Designing a minibinder for a DUF4440 domain-containing protein

The target is a DUF4440 domain-containing protein from Ktedonobacteraceae.

Target sequence: MAQFQSDSNEAKDIEDIQSLLKQLIGYWNNGDGQGYGTCFTEDADYVDVMGTHSKGAIAIAKLHQFLFTGPLKGSQLEGYREPRLEFLSPTVALLISGGASRLDGQEVASDDRQSINTTVFVKNNGQWLIRAFQNNRVTPFPGKPAGRPM

Starting binder: SSYYRLLPPETRERALDAARRAVREHGFSRDQAARVLDEVAGSDDERVAFLEFLLEALRRSPDFTGDDLVDFLALAGEHAGPAAYRWLRDDVF

Folding the sequences together gives this model.
């Protein structure tokens, strides 16, 4: 019981979560829906920008493989903006972060594709994976029309 | 090849309206939606408009999941191809 407070364990956990997020971005940017799904637990909950719920790594992989071979072919994730990572326990972490996807042929992600997301990670058998993810498209300020992706 | 390209535009529009009413009243059938896309709609604009209506109707269900979204994406790709993917890219995702 007294050993849960090790700072060196937290530093390694941070490094492992950062590595997982780099893998996730790499799978998206390579159009690899199967790989993308391996970043999630078998029972993960995924809520996309449309508000559609996918349950489990297999469903997450299948949906993203369809997206990457169809409407999101060539899209890129532009990384994490102002990430705030908090450990809720030695085996549970919470990330709040901004993000954006850039469509194929764009130099930068358009303003109407900016998102803020919530990610819950769990550690099982020494491995960190995503247990829950919810994406929220940032709503424009009042006085601007609600935008659609370019 | 849909034979509906041989029908007057007003008749085609009435058939599409009837299909939308049937979805509202009786729900979605993949086979019926495929027939509308292949046999009733006469243009990419009409196919995309029907798909947009269908997705809106499907998402009203509290039981709509990522597996249902995959089924919708497969329907859209198979029966409306590049026009559907352009709409999904630009306006949905």
């Amino acid at each position: 019981m007294a050993q849960f407070q090790s700072d060196s364990n937290e530093a390694k956990d941070i490094e492992d979560i950062q590595s997982l997020l780099k893998q996730l971005i790499g799978y998206w940017n390579n159009g690899d829906g199967q790989g993308y799904g391996t970043c999630f637990t078998e029972d993960a909950d995924y809520v996309d920008v449309m508000g559609t719920h996918s349950k489990g790594a297999i469903a997450i992989a299948k949906l993203h493989q369809f997206l990457f071979t169809g409407p999101l072919k060539g899209s890129q994730l532009e990384g994490y903006r102002e990430p705030r990572l908090e450990f809720l326990s030695p085996t549970v972490a919470l990330l709040i972060s901004g993000g954006a996807s850039r469509l194929d042929g764009q130099e930068v992600a358009s303003d109407d594709r900016q998102s803020i997301n919530t990610t819950v990670f769990v550690k099982n058998n020494g491995q960190w994976l995503i247990r829950a993810f919810q994406n929220n498209r940032v709503t424009p300020f009042p006085g601007k029309p609600a935008g659609r992706p370019m | 090849s849909s034979y509906y390209r041989l029908l007057p535009p007003e008749t085609r529009e009435r058939a599409l309206d009837a299909a939308r009413r049937a979805v509202r009243e009786h729900g979605f059938s993949r086979d019926q939606a495929a027939r509308v896309l292949d046999e009733v709609a006469g243009s990419d604009d009409e196919r995309v408009a029907f798909l947009e209506f269908l997705l809106e109707a499907l998402r009203r269900s509290p039981d709509f999941t990522g597996d249902d979204l995959v089924d919708f994406l497969a329907l859209a790709g198979e029966h409306a191809g590049p026009a559907a993917y352009r709409w999904l890219r630009d306006d949905v995702f």

All structures and binding outcomes here are model predictions, and experiments might show something different.

1. Is the binder with Gly66→His and Phe93→Tyr stronger than the starting design? Result: No, it is predicted to be far weaker. Originally, Gly66 makes a backbone-to-backbone hydrogen bond with target His53. Phe93, the binder's last residue, nestles against target Met50, Leu67 and Leu72, while its backbone hydrogen-bonds to Arg113 and Arg137. The candidate has no reliable placement on the target. Histidine may crowd the backbone pairing, and tyrosine's hydroxyl may suit the greasy patch poorly.

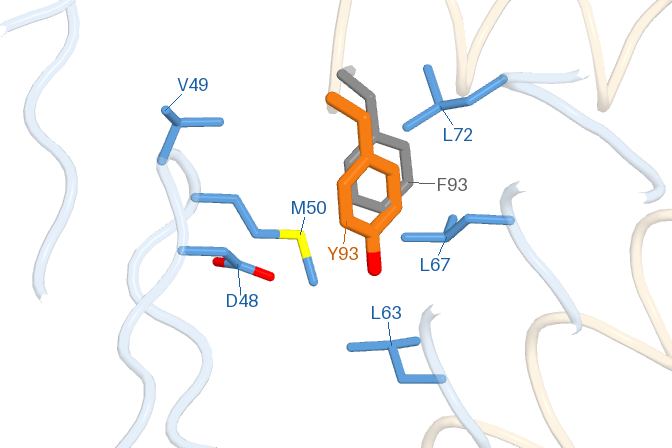
Phe93→Tyr near target Met50, Leu67 and Leu72, with the old side chain gray, the new one orange and target residues blue. The close-ups each come from a single predicted structure, whose polar contacts are dashed; a bond that most other predictions lack is treated as absent in the text.

2. How do Phe64→Leu and Phe93→Met change binding? Result: They sharply erode predicted binding. Phe64, in a binder loop, normally rests against target Thr52. With both it and Phe93 replaced, no convincing complex forms. The new side chains are still hydrophobic, so ring shape may matter at either site.

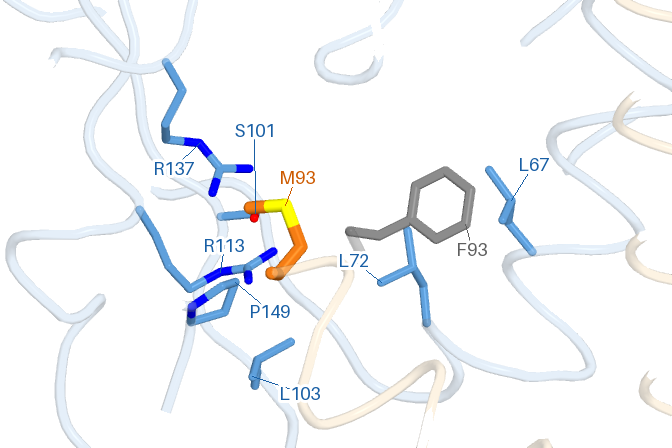
Phe93→Met laid onto the earlier design's pose, near target Leu67, Leu72, Arg113 and Arg137.

3. How does Thr65→Asn with Tyr85→Leu stack up against the best design so far? Result: Roughly level in predicted binding, so neither is kept. Either loop residue at 65 only brushes target Thr52 and His53. In binder helix 5, Tyr85 covers target Gly70 and Pro71, whereas leucine keeps just Gly70. Binder Phe93 picks up Pro71, perhaps compensating.

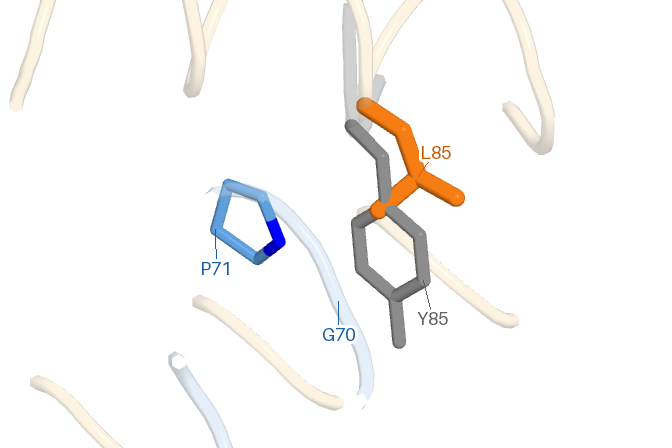
Tyr85→Leu beside target Gly70 and Pro71.

4. Does Leu58→Met with Tyr85→Leu make a stronger binder? Result: No, it is expected to bind about as well, and is not adopted. Position 58, in binder helix 3, has no lasting target contact either way. Leu85 this time reaches both Gly70 and Pro71 of the target, and binder Phe93 again gains Pro71. An aromatic ring at 85 seems dispensable.

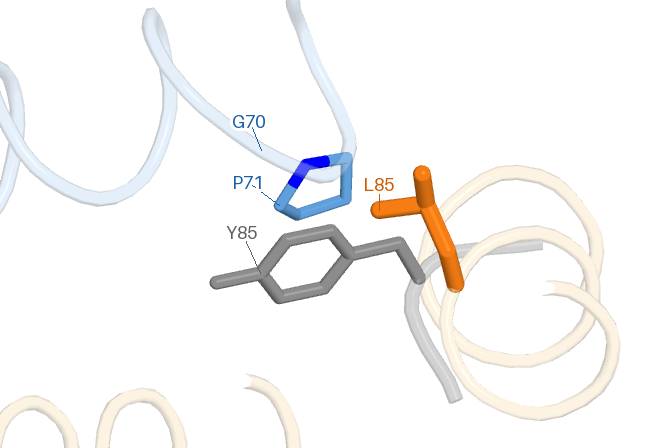
Tyr85→Leu with target Gly70 and Pro71.

5. What do Leu55→Met and Arg89→Lys do to binding? Result: They greatly weaken it in the prediction. Leu55, in binder helix 3, lies against target Met50, and Arg89, in helix 5, against target Pro71 and Leu103. The candidate finds no dependable position. Although the substitutions preserve hydrophobicity and charge, leucine's branching or arginine's length and flat tip may be needed for the fit.

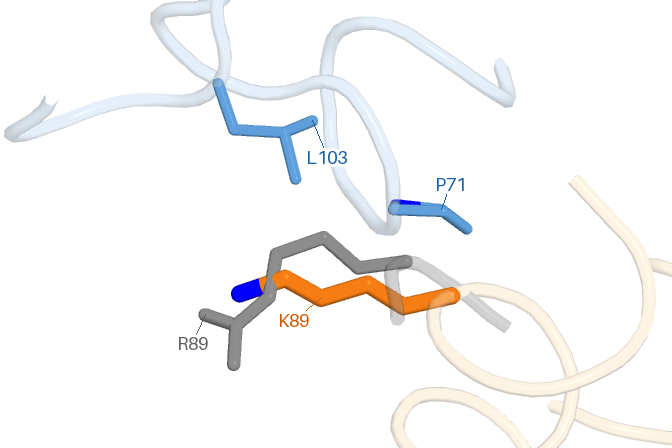
Arg89→Lys near target Pro71 and Leu103.

6. Where does Tyr85→Leu with Phe93→Tyr stand against the best design so far? Result: Behind it in predicted binding. Leu85 retains target Gly70 and Pro71. Tyr93 keeps target Met50, Leu67 and the backbone hydrogen bonds, but loses Leu72. Since Leu85 is tolerated in candidates 3 and 4, the likelier cause is Tyr93, which brings a polar hydroxyl among nonpolar neighbors.

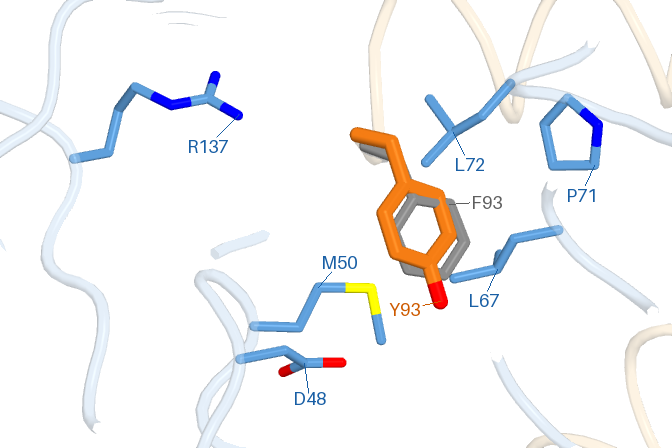
Phe93→Tyr among target Met50, Leu67, Pro71, Leu72 and Arg137.

7. Is the candidate with Leu69→Ser and Tyr85→Val a stronger binder? Result: No, it is modelled as much weaker. Leu69, in binder helix 4, bridges target Met50, Thr52 and Leu63. With serine there and valine at 85, the binding arrangement becomes uncertain. Small, polar serine probably leaves that hydrophobic spot unfilled, though valine may also fall short of the target's Gly70–Pro71 loop.

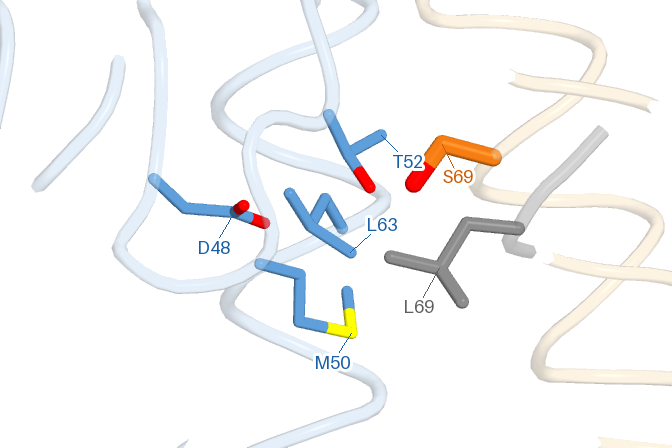
Leu69→Ser near target Asp48, Met50, Thr52 and Leu63.

8. How do Thr65→Asn and Asp91→Ser affect binding? Result: They boost predicted binding, and both are carried forward in a new best design. Asn65 grazes target Thr52 and His53, as threonine does. In binder helix 5, Asp91 skims target Arg148 and Pro149, and Ser91 only Arg148. These faint contacts do not explain the gain. Asn65 brings no benefit in candidate 3, which hints at Ser91, but neither is tested alone.

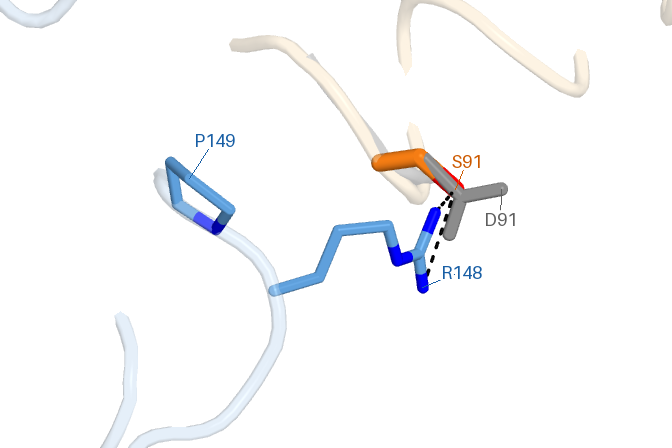
Asp91→Ser near target Arg148 and Pro149.

9. How does Leu55→Glu with Phe93→Leu compare with the best design so far? Result: It falls behind in predicted binding. Glu55 gives up leucine's contact with target Met50. Leu93 preserves all of phenylalanine's contacts and adds target Pro71. The loss may therefore come from replacing a greasy partner of Met50 with a charged one, although leucine could also fill the site at 93 less well.

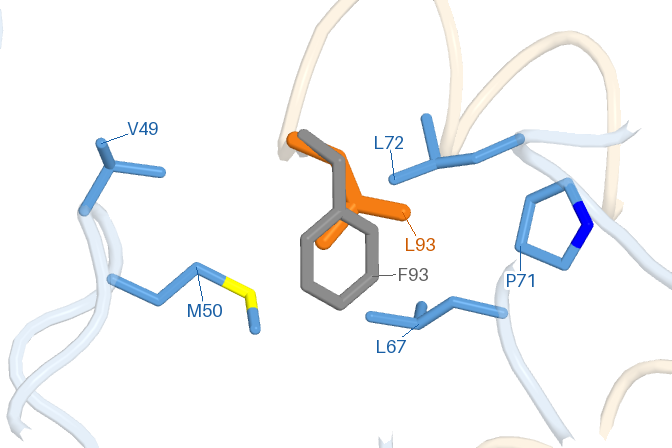
Phe93→Leu among target Val49, Met50, Leu67, Pro71 and Leu72.

10. Do Phe64→Tyr and Leu73→Arg give a stronger binder? Result: No, a far weaker one is predicted. Binder Phe64 normally meets target Thr52, and Leu73, in helix 4, leans on Phe66 and Leu67 of a target helix. The candidate cannot be placed with confidence. Burying arginine's charge against those oily residues is plausibly costly, and the hydroxyl at 64 may contribute.

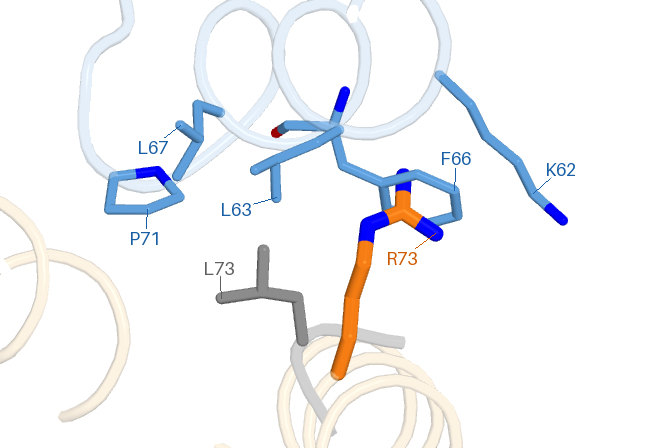
Leu73→Arg laid onto the earlier design's pose, near target Leu63, Phe66 and Leu67.

11. What happens to binding with Arg59→Ala and Tyr85→His? Result: Predicted binding erodes. In the best design so far, Arg59 of binder helix 3 lies along target Met50 and hydrogen-bonds to its backbone. Alanine is too short to do either. His85 still meets target Gly70 and Pro71, so losing the arginine is the more apparent explanation.

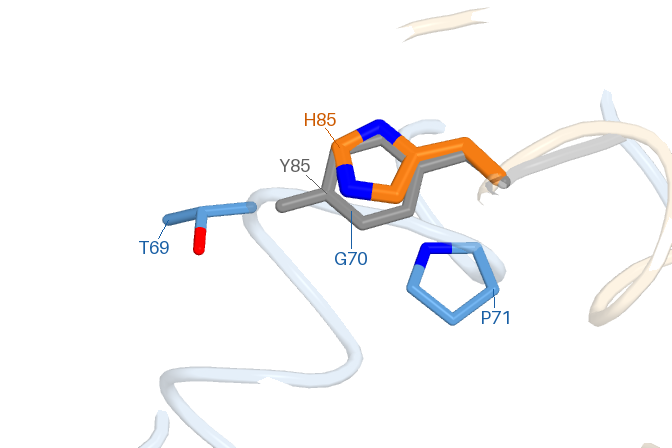
Tyr85→His beside target Thr69, Gly70 and Pro71.

12. How does Arg59→Lys with Gly66→Ala stack up against the best design so far? Result: Far behind it in predicted binding. Lys59 reproduces both of arginine's interactions with target Met50. Ala66, however, loses the backbone hydrogen bond to target His53 and touches Ser54 instead. Even a methyl group may keep the backbones apart, which would also fit the outcome with histidine in candidate 1.

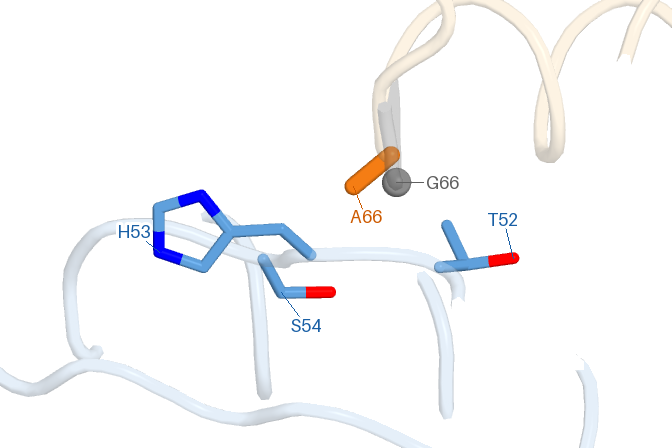
Gly66→Ala beside target Thr52, His53 and Ser54.

13. Is the candidate with Val70→Ala and Leu73→Ile a stronger binder? Result: Yes, it is predicted to be stronger, and both substitutions join the best design so far. In binder helix 4, Ala70 keeps valine's contacts with target Lys62, Leu63 and Phe66. Ile73 keeps target Phe66 and Leu67 and adds Pro71. Binder Asp71 gains a salt bridge with target Lys62, while Phe93 loses target Leu72. The smaller alanine and reshaped side chain at 73 may together let the helices settle more snugly.

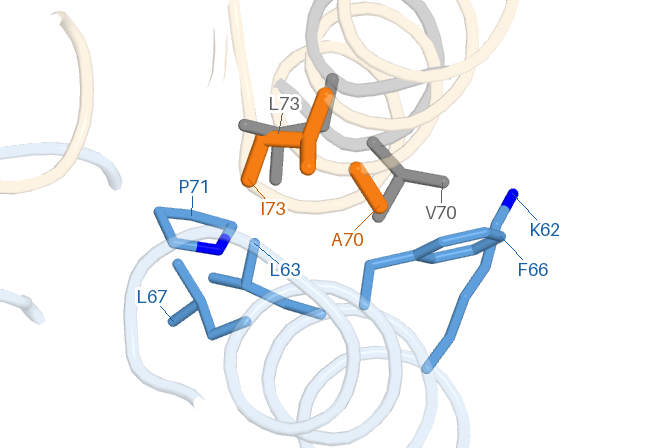
Val70→Ala and Leu73→Ile with target Lys62, Leu63, Phe66, Leu67 and Pro71.

14. How do Ala70→Val and Asp90→Ser change binding? Result: They cause a large predicted loss. Val70 touches the same target residues as alanine, but the binder's Asp71 salt bridge disappears, and its Ile73 and Ala74 lose target Phe66. New hydrogen bonds from binder Arg89 to target Pro71 and Arg113 do not make up for this. Valine works alongside Leu73 earlier, but with Ile73 it may prop the helix away. Position 90 stays off the interface, though an indirect effect remains possible.

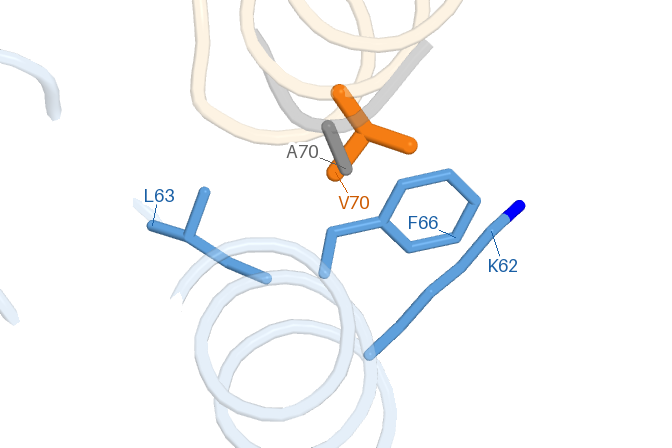
Ala70→Val facing target Lys62, Leu63 and Phe66.

15. Where does Leu69→Met with Tyr85→Ala stand against the best design so far? Result: Its predicted binding trails. Met69 retains target Leu63 but loses Met50 and Thr52, and binder Arg59 no longer rests against Met50. Ala85 hardly reaches target Gly70 and Pro71. Coverage thins at both sites, so either substitution could be responsible.

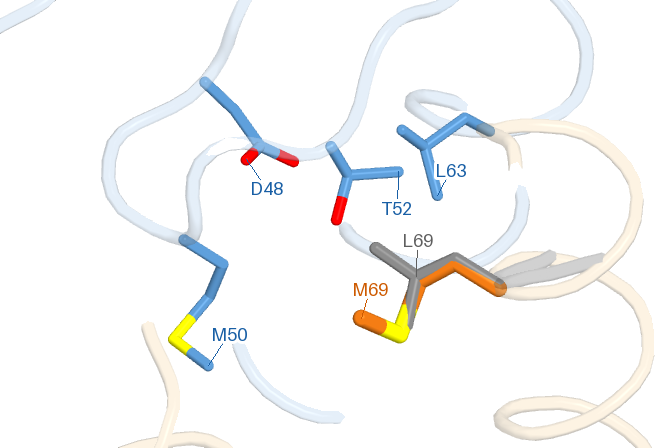
Leu69→Met near target Asp48, Met50, Thr52 and Leu63.

16. Does Asp67→Tyr with Tyr85→Trp make a stronger binder? Result: No, it is expected to be weaker. Asp67, in binder helix 4, only skirts target Ala59 and Lys62. Tyrosine presses against both, adds Ile58 and hydrogen-bonds to the Ala59 backbone. Trp85 keeps target Gly70 and Pro71. These richer contacts do not explain the decline, but removing a negative charge near Lys62 or adding bulk at 85 might.

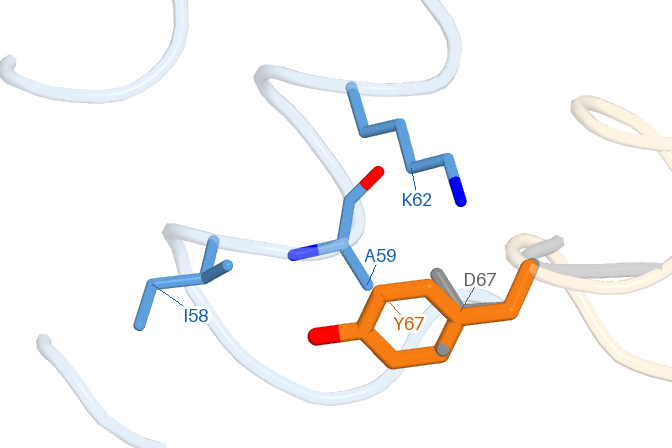
Asp67→Tyr beside target Ile58, Ala59 and Lys62.

17. What do Leu69→Phe and Arg89→Met do to binding? Result: Predicted binding drops steeply, and no trustworthy complex emerges. Phenylalanine may be too bulky for leucine's place among target Met50, Thr52 and Leu63. Methionine removes the charged arginine that lies against target Pro71 and Leu103. The two effects cannot be separated.

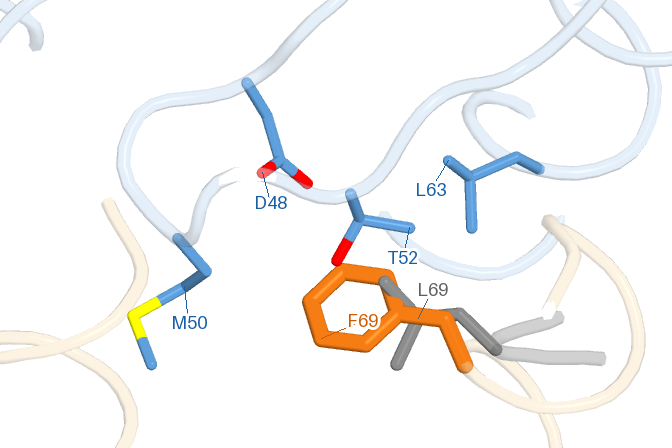
Leu69→Phe near target Asp48, Met50, Thr52 and Leu63.

18. How does Leu69→Ala with Val92→Ala compare with the best design so far? Result: Far behind it in predicted binding. Leu69 in binder helix 4 and Val92 in helix 5 both contact target Met50. With both shortened, the candidate has no well-defined position, probably because too little hydrophobic surface remains around that methionine.

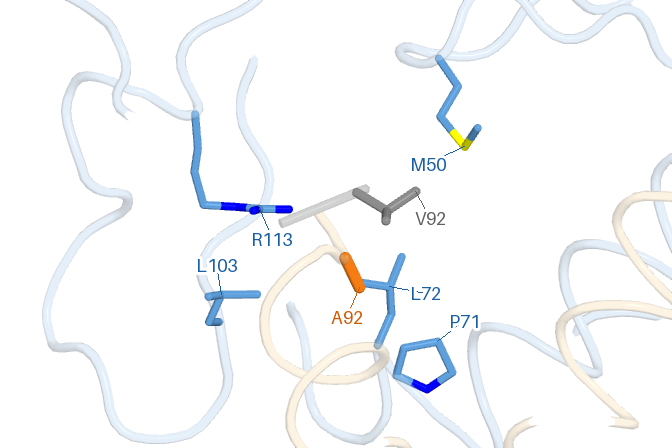
Val92→Ala laid onto the earlier design's pose, near target Met50, Pro71 and Leu72.

The best design overall is candidate 13, carrying Thr65→Asn, Val70→Ala, Leu73→Ile and Asp91→Ser. It has a confidently modelled interface and is predicted to bind far better than the starting design.

Final binder: SSYYRLLPPETRERALDAARRAVREHGFSRDQAARVLDEVAGSDDERVAFLEFLLEALRRSPDFNGDDLADFIALAGEHAGPAAYRWLRDSVF

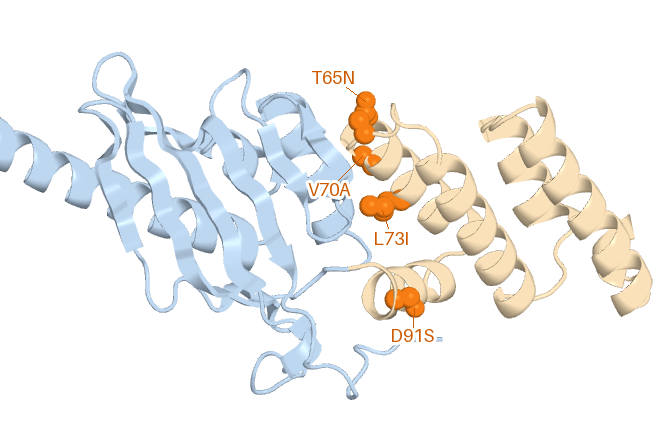
The whole final complex, with the target pale blue, the binder pale orange and side chains that differ from the start as orange spheres.

What does this target want from a binder? The predictions favor a close hydrophobic fit around target Met50, supplied by binder Leu55, Leu69, Val92 and Phe93, with Arg59 long enough to hydrogen-bond to the Met50 backbone. Phe93 also covers target Leu67 and offers its backbone to Arg113 and Arg137. Along the target's strand, they favor Phe64 against Thr52 and glycine at binder position 66 for backbone pairing with His53.

Against the target helix bearing Lys62, Leu63, Phe66 and Leu67, the favored binder combination is small Ala70 and Ala74, branched Ile73, and acidic Asp71 for the salt bridge. The target's Gly70–Pro71 loop is covered by binder Tyr85, Leu88 and Arg89, and leucine seems to serve about as well at 85. Asn65 and Ser91 are favored as a pair, for reasons the contacts leave unclear.

The predictions argue against any side chain at binder position 66, charge at 55 or 73, a hydroxyl on the ring at 93, valine at 70 alongside Ile73, and replacing Leu69 or Arg89. Because every candidate pairs its substitutions, these preferences for individual positions remain inferences.